Mutations in a minibinder against 6-carboxy-5,6,7,8-tetrahydropterin synthase

The target was bacterial 6-carboxy-5,6,7,8-tetrahydropterin synthase.

Target sequence: MAKHPLTRIEISKEYLNFSAGHFTIFSSVARENLHGHNFRVRCAVTAGIGADGMTFDYVVLKRVLRELCDALDERMLLPELSPYLRIERGDGMVFACFDRERIPFLERDVLLLPLRNVTIEELAELLLARLRDRPELIGADVRGIELGVSSGLGQWAYSTWESE

Starting binder sequence: SKEEKKIRRLRKRVEAALKYTQELAEETRAKLPKYAKEVAEAEAYVKKGMAFLKANKKVPLKTLKEMKEVLRPIIKFFFKALSQ

Predicted starting complex, target first:
């Protein structure tokens, strides 16, 4: 099976981004003030090349990545699995309860994520997991994925997956 | 357990792949009527696969892998056809 060549396809396009609000939580009593970033995403896929040449279509990968970014766009991102943040719902509102604070949001503006903290490291892991679940990629012999997230400050965090 | 999580994830992926295959088949029927036989075959497999999963709450990992491997060439075929 090592007879088919592997190729690495990198996608880093300006439209692979999402603008979102967040704050990092440092402890039971310390967190950032609410702020936002234009988060950027890049992705590299290692895949086998089939008998017909390029078996992995850039257009499909770009579309899927764009959809994953759009799902996070224009939202206040909150870490549902945080040990320090409790979420209360009522009357079309979501309240983020941290220490003695109760921070109100309209429900439509909030996106609860299955994360312990909203950081570029955990966003990269989340987006990689979501990309791996996309059925559009089943038609290709994908052997590896590297997905990077940046908050636009020259810092990138990457999450990787490799097939057995 | 770790193995149970692996099976649950693969089941979700196979279910998603069945739904996606149905979507590709419907688009192919509309745009590329010359592939009606391939569409009918794919839709028959999707119908049987969905019914099988609905009827069986626990499915062995091996069976899920086999379903994925059947779906892979089908998805590849329709994707290539629709991209031309």
């Amino acid at each position: 099976m090592a007879k088919h060549p592997l190729t690495r396809i990198e996608i880093s396009k300006e439209y692979l981004n999402f603008s979102a609000g967040h704050f990092t939580i440092f402890s039971s009593v310390a967190r950032e003030n609410l702020h936002g970033h234009n988060f950027r995403v890049r992705c590299a896929v290692t895949a086998g090349i089939g008998a017909d040449g390029m078996t992995f279509d850039y257009v499909v990968l770009k579309r899927v990545l764009r959809e994953l970014c759009d799902a996070l766009d224009e939202r206040m991102l909150l870490p549902e699995l945080s040990p320090y943040l409790r979420i209360e719902r009522g009357d079309g509102m979501v309240f983020a309860c941290f220490d003695r604070e109760r921070i109100p949001f309209l429900e439509r503006d909030v996106l609860l994520l299955p994360l312990r903290n909203v950081t570029i490291e955990e966003l990269a892991e989340l987006l990689l997991a979501r990309l791996r679940d996309r059925p559009e990629l089943i038609g290709a012999d994908v052997r590896g994925i590297e997905l990077g997230v940046s908050s636009g400050l020259g810092q990138w965090a990457y999450s990787t997956w490799e097939s057995e | 357990s770790k193995e149970e999580k692996k099976i649950r994830r693969l089941r979700k992926r196979v279910e998603a792949a069945l739904k996606y295959t149905q979507e590709l088949a419907e688009e192919t029927r509309a745009k590329l009527p010359k592939y009606a036989k391939e569409v009918a075959e794919a839709e028959a497999y999707v119908k049987k696969g969905m019914a099988f999963l609905k009827a069986n709450k626990k499915v062995p990992l091996k069976t899920l892998k086999e379903m994925k491997e059947v779906l892979r060439p089908i998805i590849k075929f329709f994707f290539k056809a629709l991209s031309q």

All structures and outcomes here were computed by a prediction model, and none was measured at the bench.

Trial 1. The mutation was I to N at position 75, in the binder's third helix. The starting design had no reliable placement on the target, so I75 had no assignable contacts. The change was expected to hurt, and the start remained the running best. The variant could not be placed either, leaving no contacts to explain the result.

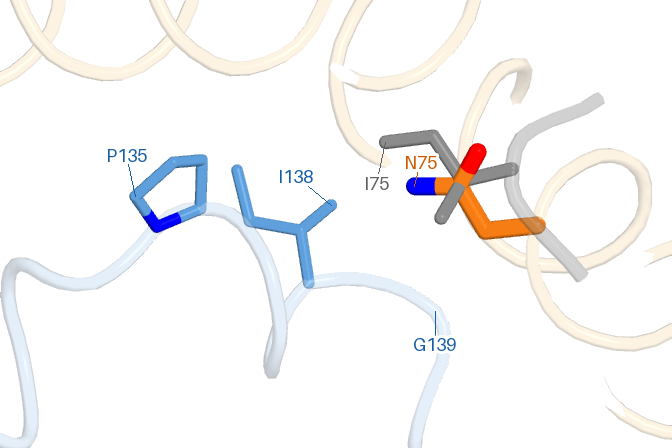
I to N at binder position 75, with the old side chain in gray, the new one in orange, and target residues P135, I138 and G139 in blue. Dashes in these pictures mark polar contacts in a single prediction; a bond that most other predictions lack is treated as absent in the text.

Trial 2. In the binder's first helix, the mutation was A to G at position 17, whose contacts were likewise unknown. Predicted affinity rose, and this became the running best. The binder now took a defined position, with G17 grazing target P135 and I138. Glycine usually costs a helix some stability, so the gain probably came from letting the two surfaces approach more closely.

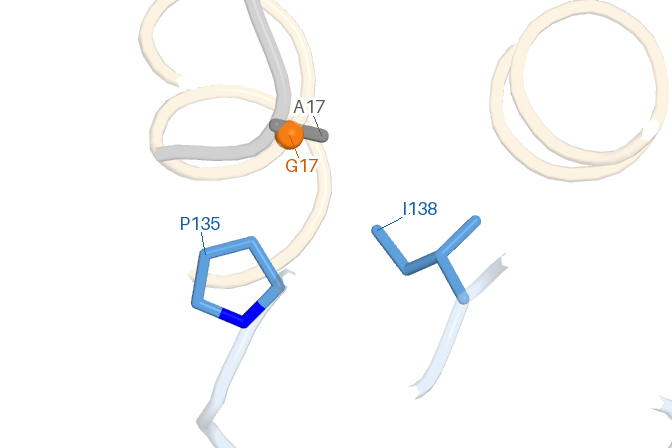
A to G at binder position 17, with target P135 and I138.

Trial 3. Two mutations came together in helix 3: L to R at position 71 and I to M at position 75. L71 had brushed target I138, while I75 had rested against I138 and G139. The pair was computed to be strongly unfavorable and was dropped. The model could no longer place the binder with confidence. A charge beside the hydrophobic I138 or a more flexible side chain at 75 could have been responsible.

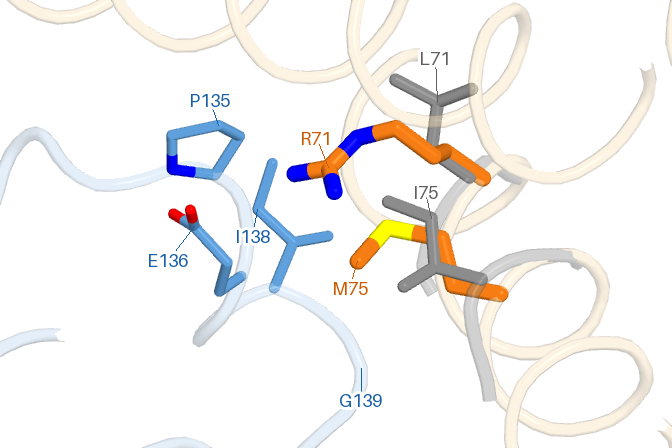
L to R at binder position 71 and I to M at position 75, laid onto the earlier pose, with target P135, E136, I138 and G139.

Trial 4. Also in helix 3 came R to N at position 72. The arginine had lain against target I138 and G139 and hydrogen-bonded to the I138 backbone. By the model, the variant was much less likely to bind, so R72 stayed. No dependable binding arrangement remained. Asparagine is polar and a poor helix former, and it may have unsettled the helix where it met I138.

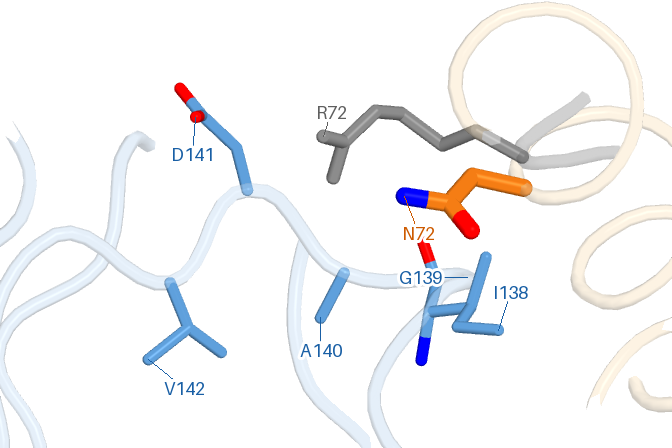
R to N at binder position 72, overlaid on the earlier pose, with target I138 through V142.

Trial 5. This trial combined R to K at position 9 with G to Q at position 17, both in helix 1. R9 had formed a salt bridge with target D133, hydrogen-bonded to the A129 backbone and leaned on R132 despite their like charges. G17 had just reached P135 and I138. Predicted affinity fell sharply, and neither mutation was kept. The binder's placement became uncertain. Glutamine may have crowded a tight spot, or lysine may have been a poor substitute for arginine's flat, hydrogen-bonding guanidinium group.

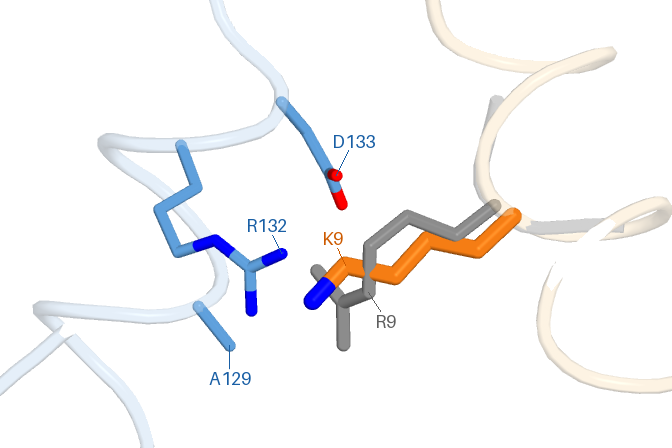
R to K at binder position 9, laid onto the earlier pose, with target A129, R132 and D133.

Trial 6. Helix 3 received R to A at position 72 and F to L at position 79. R72 had contacted target I138 and G139, and F79 had sat against D57 and V60. Predicted affinity was about unchanged, and the running best stood. A72 still met I138, L79 lightly touched V60 and E136, and binder I75 lost contact with target G139. Unless the leucine compensated, the arginine's hydrogen bond was dispensable, suggesting that trial 4 had more to do with introducing asparagine than with removing arginine.

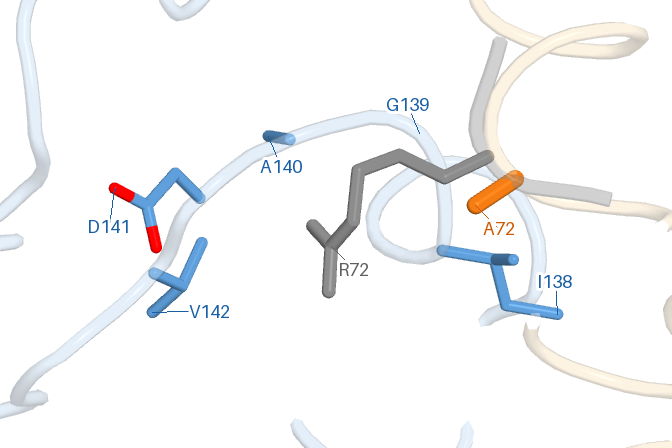
R to A at binder position 72, with target I138 through V142.

Trial 7. The mutations were R to H at position 9 and K to Y at position 12, in helix 1. Both old residues had formed salt bridges with target D133, and R9 had also contacted A129 and R132. The variant was expected to be a weaker binder and was set aside. It had no reliable pose, plausibly because two positive partners of D133 went at once, though their contributions could not be separated.

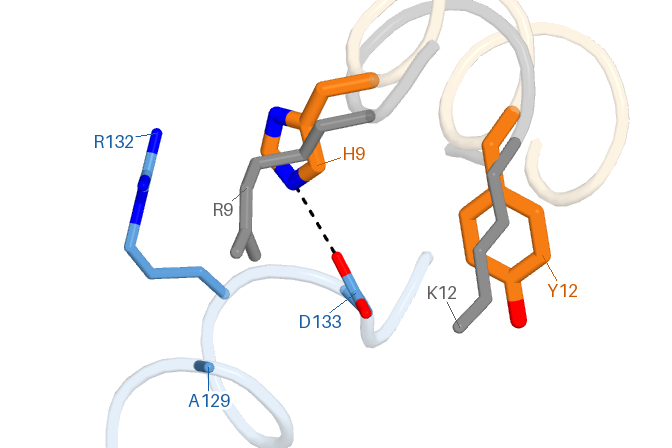
R to H at binder position 9 and K to Y at position 12, with target A129, R132 and D133.

Trial 8. In helix 3, K to R at position 76 was paired with F to L at position 79. K76 had skimmed target D52, M54 and G139, and F79 had contacted D57 and V60. The pair was computed to be favorable, and both entered the running best. R76 made a salt bridge with D52 and hydrogen bonds to the M54 and T55 backbone, while L79 lay against V60. Elsewhere, binder R9 stopped packing against target R132. The new polar contacts were a likely source of the gain, although R76 was not tested alone.

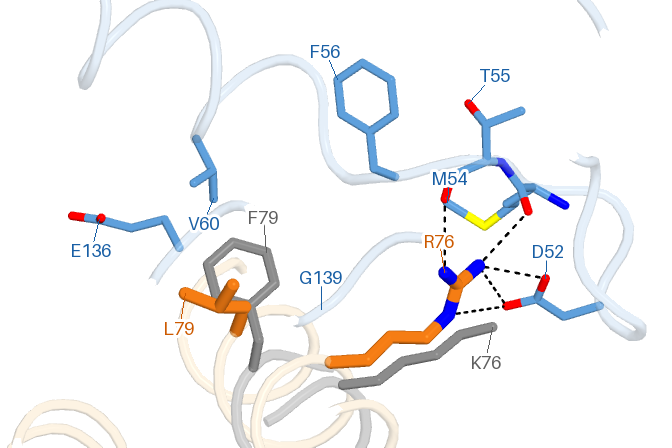
K to R at binder position 76 and F to L at position 79, with target residues including D52, M54, T55 and V60.

Trial 9. Next came G to W at position 17, where the glycine had made glancing contact with target P135 and I138. This was expected to hurt badly, and G17 was retained. The model found no convincing placement. The large indole ring probably had no room where helix 1 passed the target, in keeping with glycine's advantage over alanine.

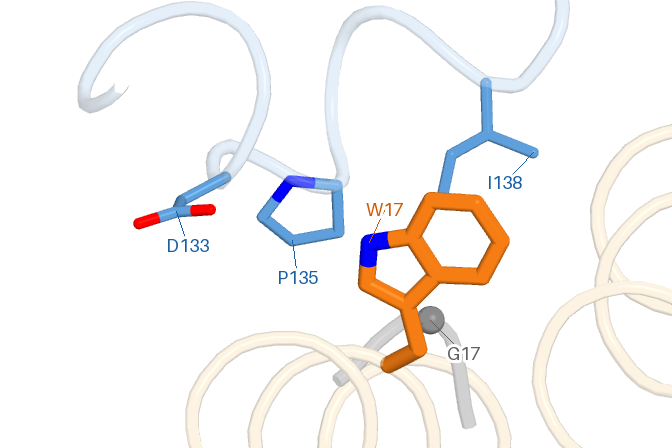
G to W at binder position 17, with target D133, P135 and I138.

Trial 10. One turn back along helix 1, the mutation was R to L at position 13. R13 had hydrogen-bonded to the backbone of target R132 and rested on I138. Predicted affinity rose sharply, giving a new running best. L13 fitted against D133 and I138, and binder R9 regained its packing with target R132. A compact hydrophobic side chain apparently suited the surface around I138 better than a long charged one, even at the price of a hydrogen bond.

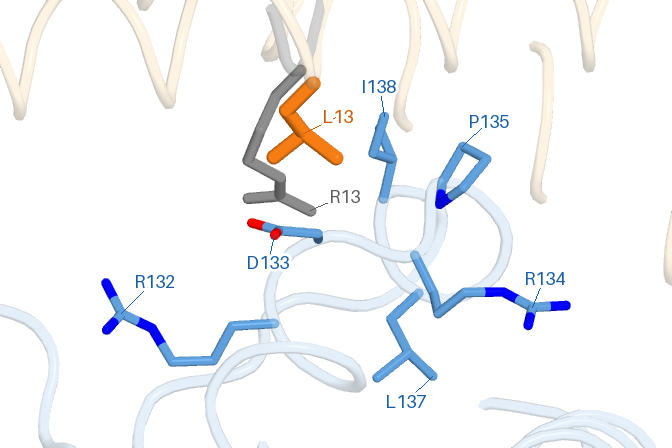
R to L at binder position 13, with target residues including R132, D133 and I138.

Trial 11. This trial made R to V at position 72 and K to Q at position 80, both in helix 3. In the running best, R72 lay along target I138, G139 and D141 and formed a salt bridge with D141, while K80 formed one with D52. The variant was expected to be a much weaker binder and was discarded. Its position on the target was unresolved. Losing both links to acidic loop residues may have mattered, as may valine's poor fit to a helix.

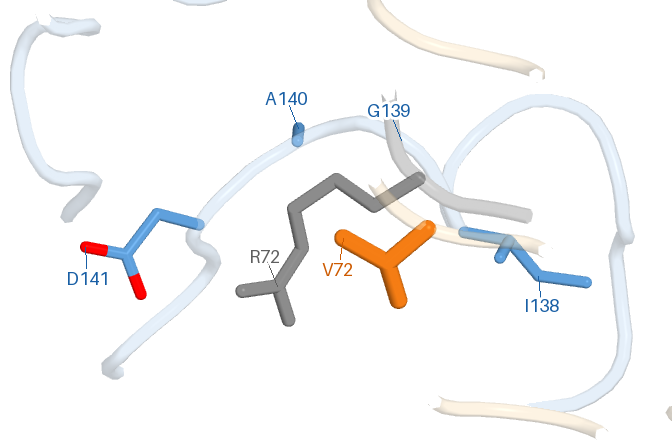
R to V at binder position 72, with target I138, G139, A140 and D141.

Trial 12. Here R to K at position 9 accompanied I to K at position 75. R9 had engaged target A129, R132 and D133, and I75 had covered I138 and G139. The combination was computed to be highly unfavorable and was not carried forward. No trustworthy pose emerged. Burying a lysine against I138 would probably be costly, but a contribution from position 9 could not be excluded.

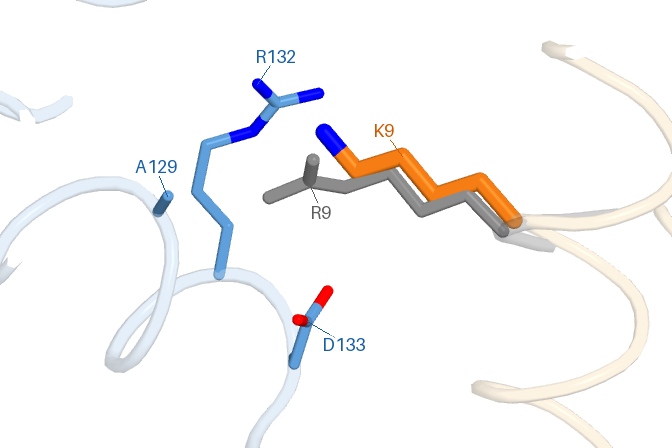
R to K at binder position 9, overlaid on the earlier pose, with target A129, R132 and D133.

Trial 13. The mutations were R to E at position 9 and, in helix 3, K to R at position 68. R9 had paired with target D133 while contacting A129 and R132, and K68 had grazed I138. The model made this variant less likely to bind, so the running best stood. E9 formed a salt bridge with R132, and R68 still only grazed I138. Binder K12 gained packing and a salt bridge with target D133, while binder R72 lost its packing on D141. The new charge pairs seemingly did not replace all that R9 had provided, though position 68 may have shared in the loss.

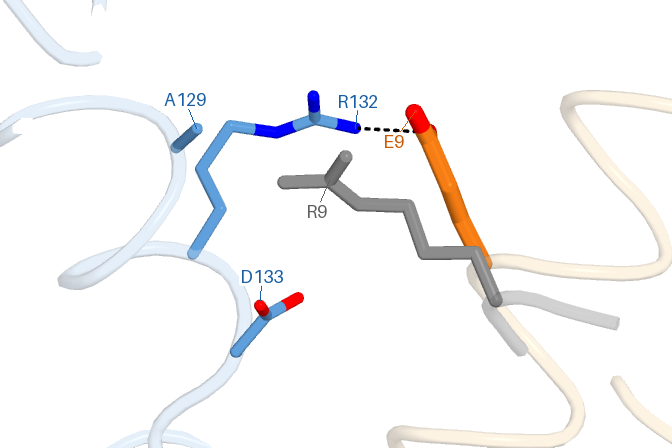
R to E at binder position 9, with target A129, R132 and D133.

Trial 14. Helix 3 took R to N at position 76 and L to Q at position 79. R76 had formed a salt bridge with target D52, hydrogen-bonded to the M54 and G139 backbone and pressed against G139, while L79 had contacted V60. The pair was expected to help and joined the running best. N76 kept the packing and backbone hydrogen bond at G139, and Q79 bonded to the E136 backbone. Neutral amides may have matched this stretch of helical backbone well enough to offset the lost contacts, but neither could be credited alone.

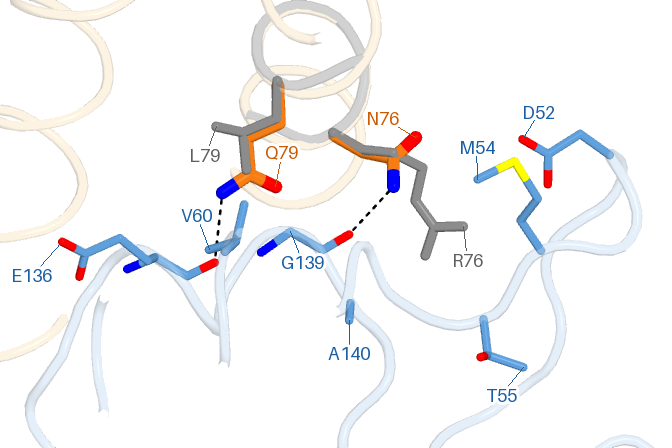
R to N at binder position 76 and L to Q at position 79, with target residues including D52, V60, E136 and G139.

Trial 15. G to W at position 17 was tried on the updated running best, where G17 still lightly touched target P135 and I138. Predicted affinity fell steeply, and glycine stayed. The binder again lacked a credible pose, suggesting that the intervening mutations had opened no room here.

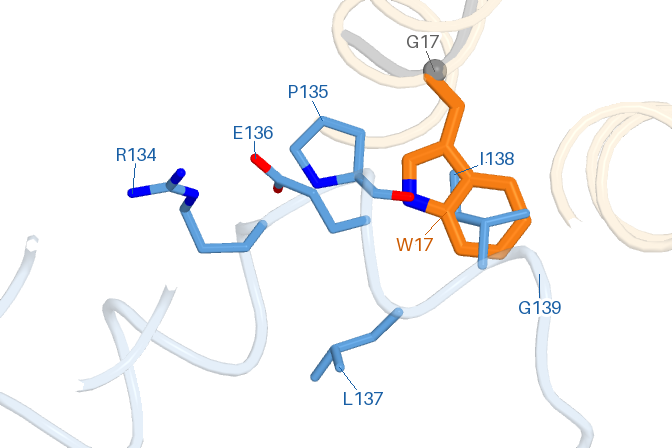
G to W at binder position 17, laid onto the earlier pose, with target R134 through G139.

The overall best was the design from trial 14, which differed from the start by carrying L13, G17, N76 and Q79. Its interface was confidently predicted, and it was expected to be a much stronger binder than the start.

Final binder sequence: SKEEKKIRRLRKLVEAGLKYTQELAEETRAKLPKYAKEVAEAEAYVKKGMAFLKANKKVPLKTLKEMKEVLRPIINFFQKALSQ

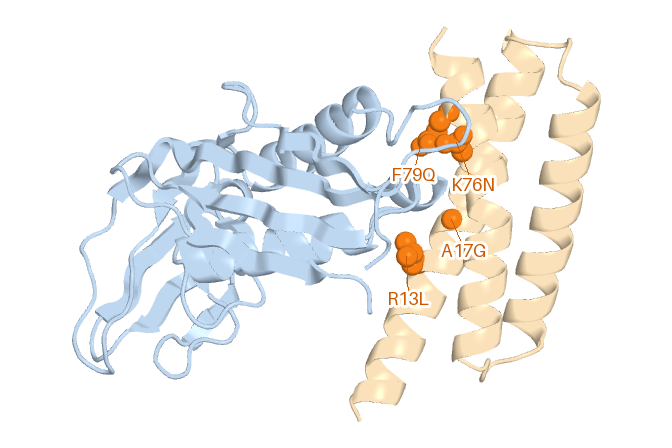
The final complex, with the target in pale blue, the binder in pale orange and the side chains that differ from the start as orange spheres.

Overall, the predictions favored close nonpolar packing around target P135, I138 and G139. Binder L13 and I75 met I138, A16 and Y20 met P135, and position 17 did best with no side chain. Around this center they favored positive residues facing aspartates: binder R9 with target D133, R72 with D141 and K80 with D52, although alanine at 72 was tolerated in one paired change. At positions 76 and 79, the preferred pair was two amides bonding to the backbone of target G139 and E136. The predictions argued against bulk at 17, arginine at 13 and asparagine at 72 or 75. Less certainly, because those mutations came in pairs, they also disfavored charge at 71 or 75, valine at 72, and replacing R9, K12 or K80.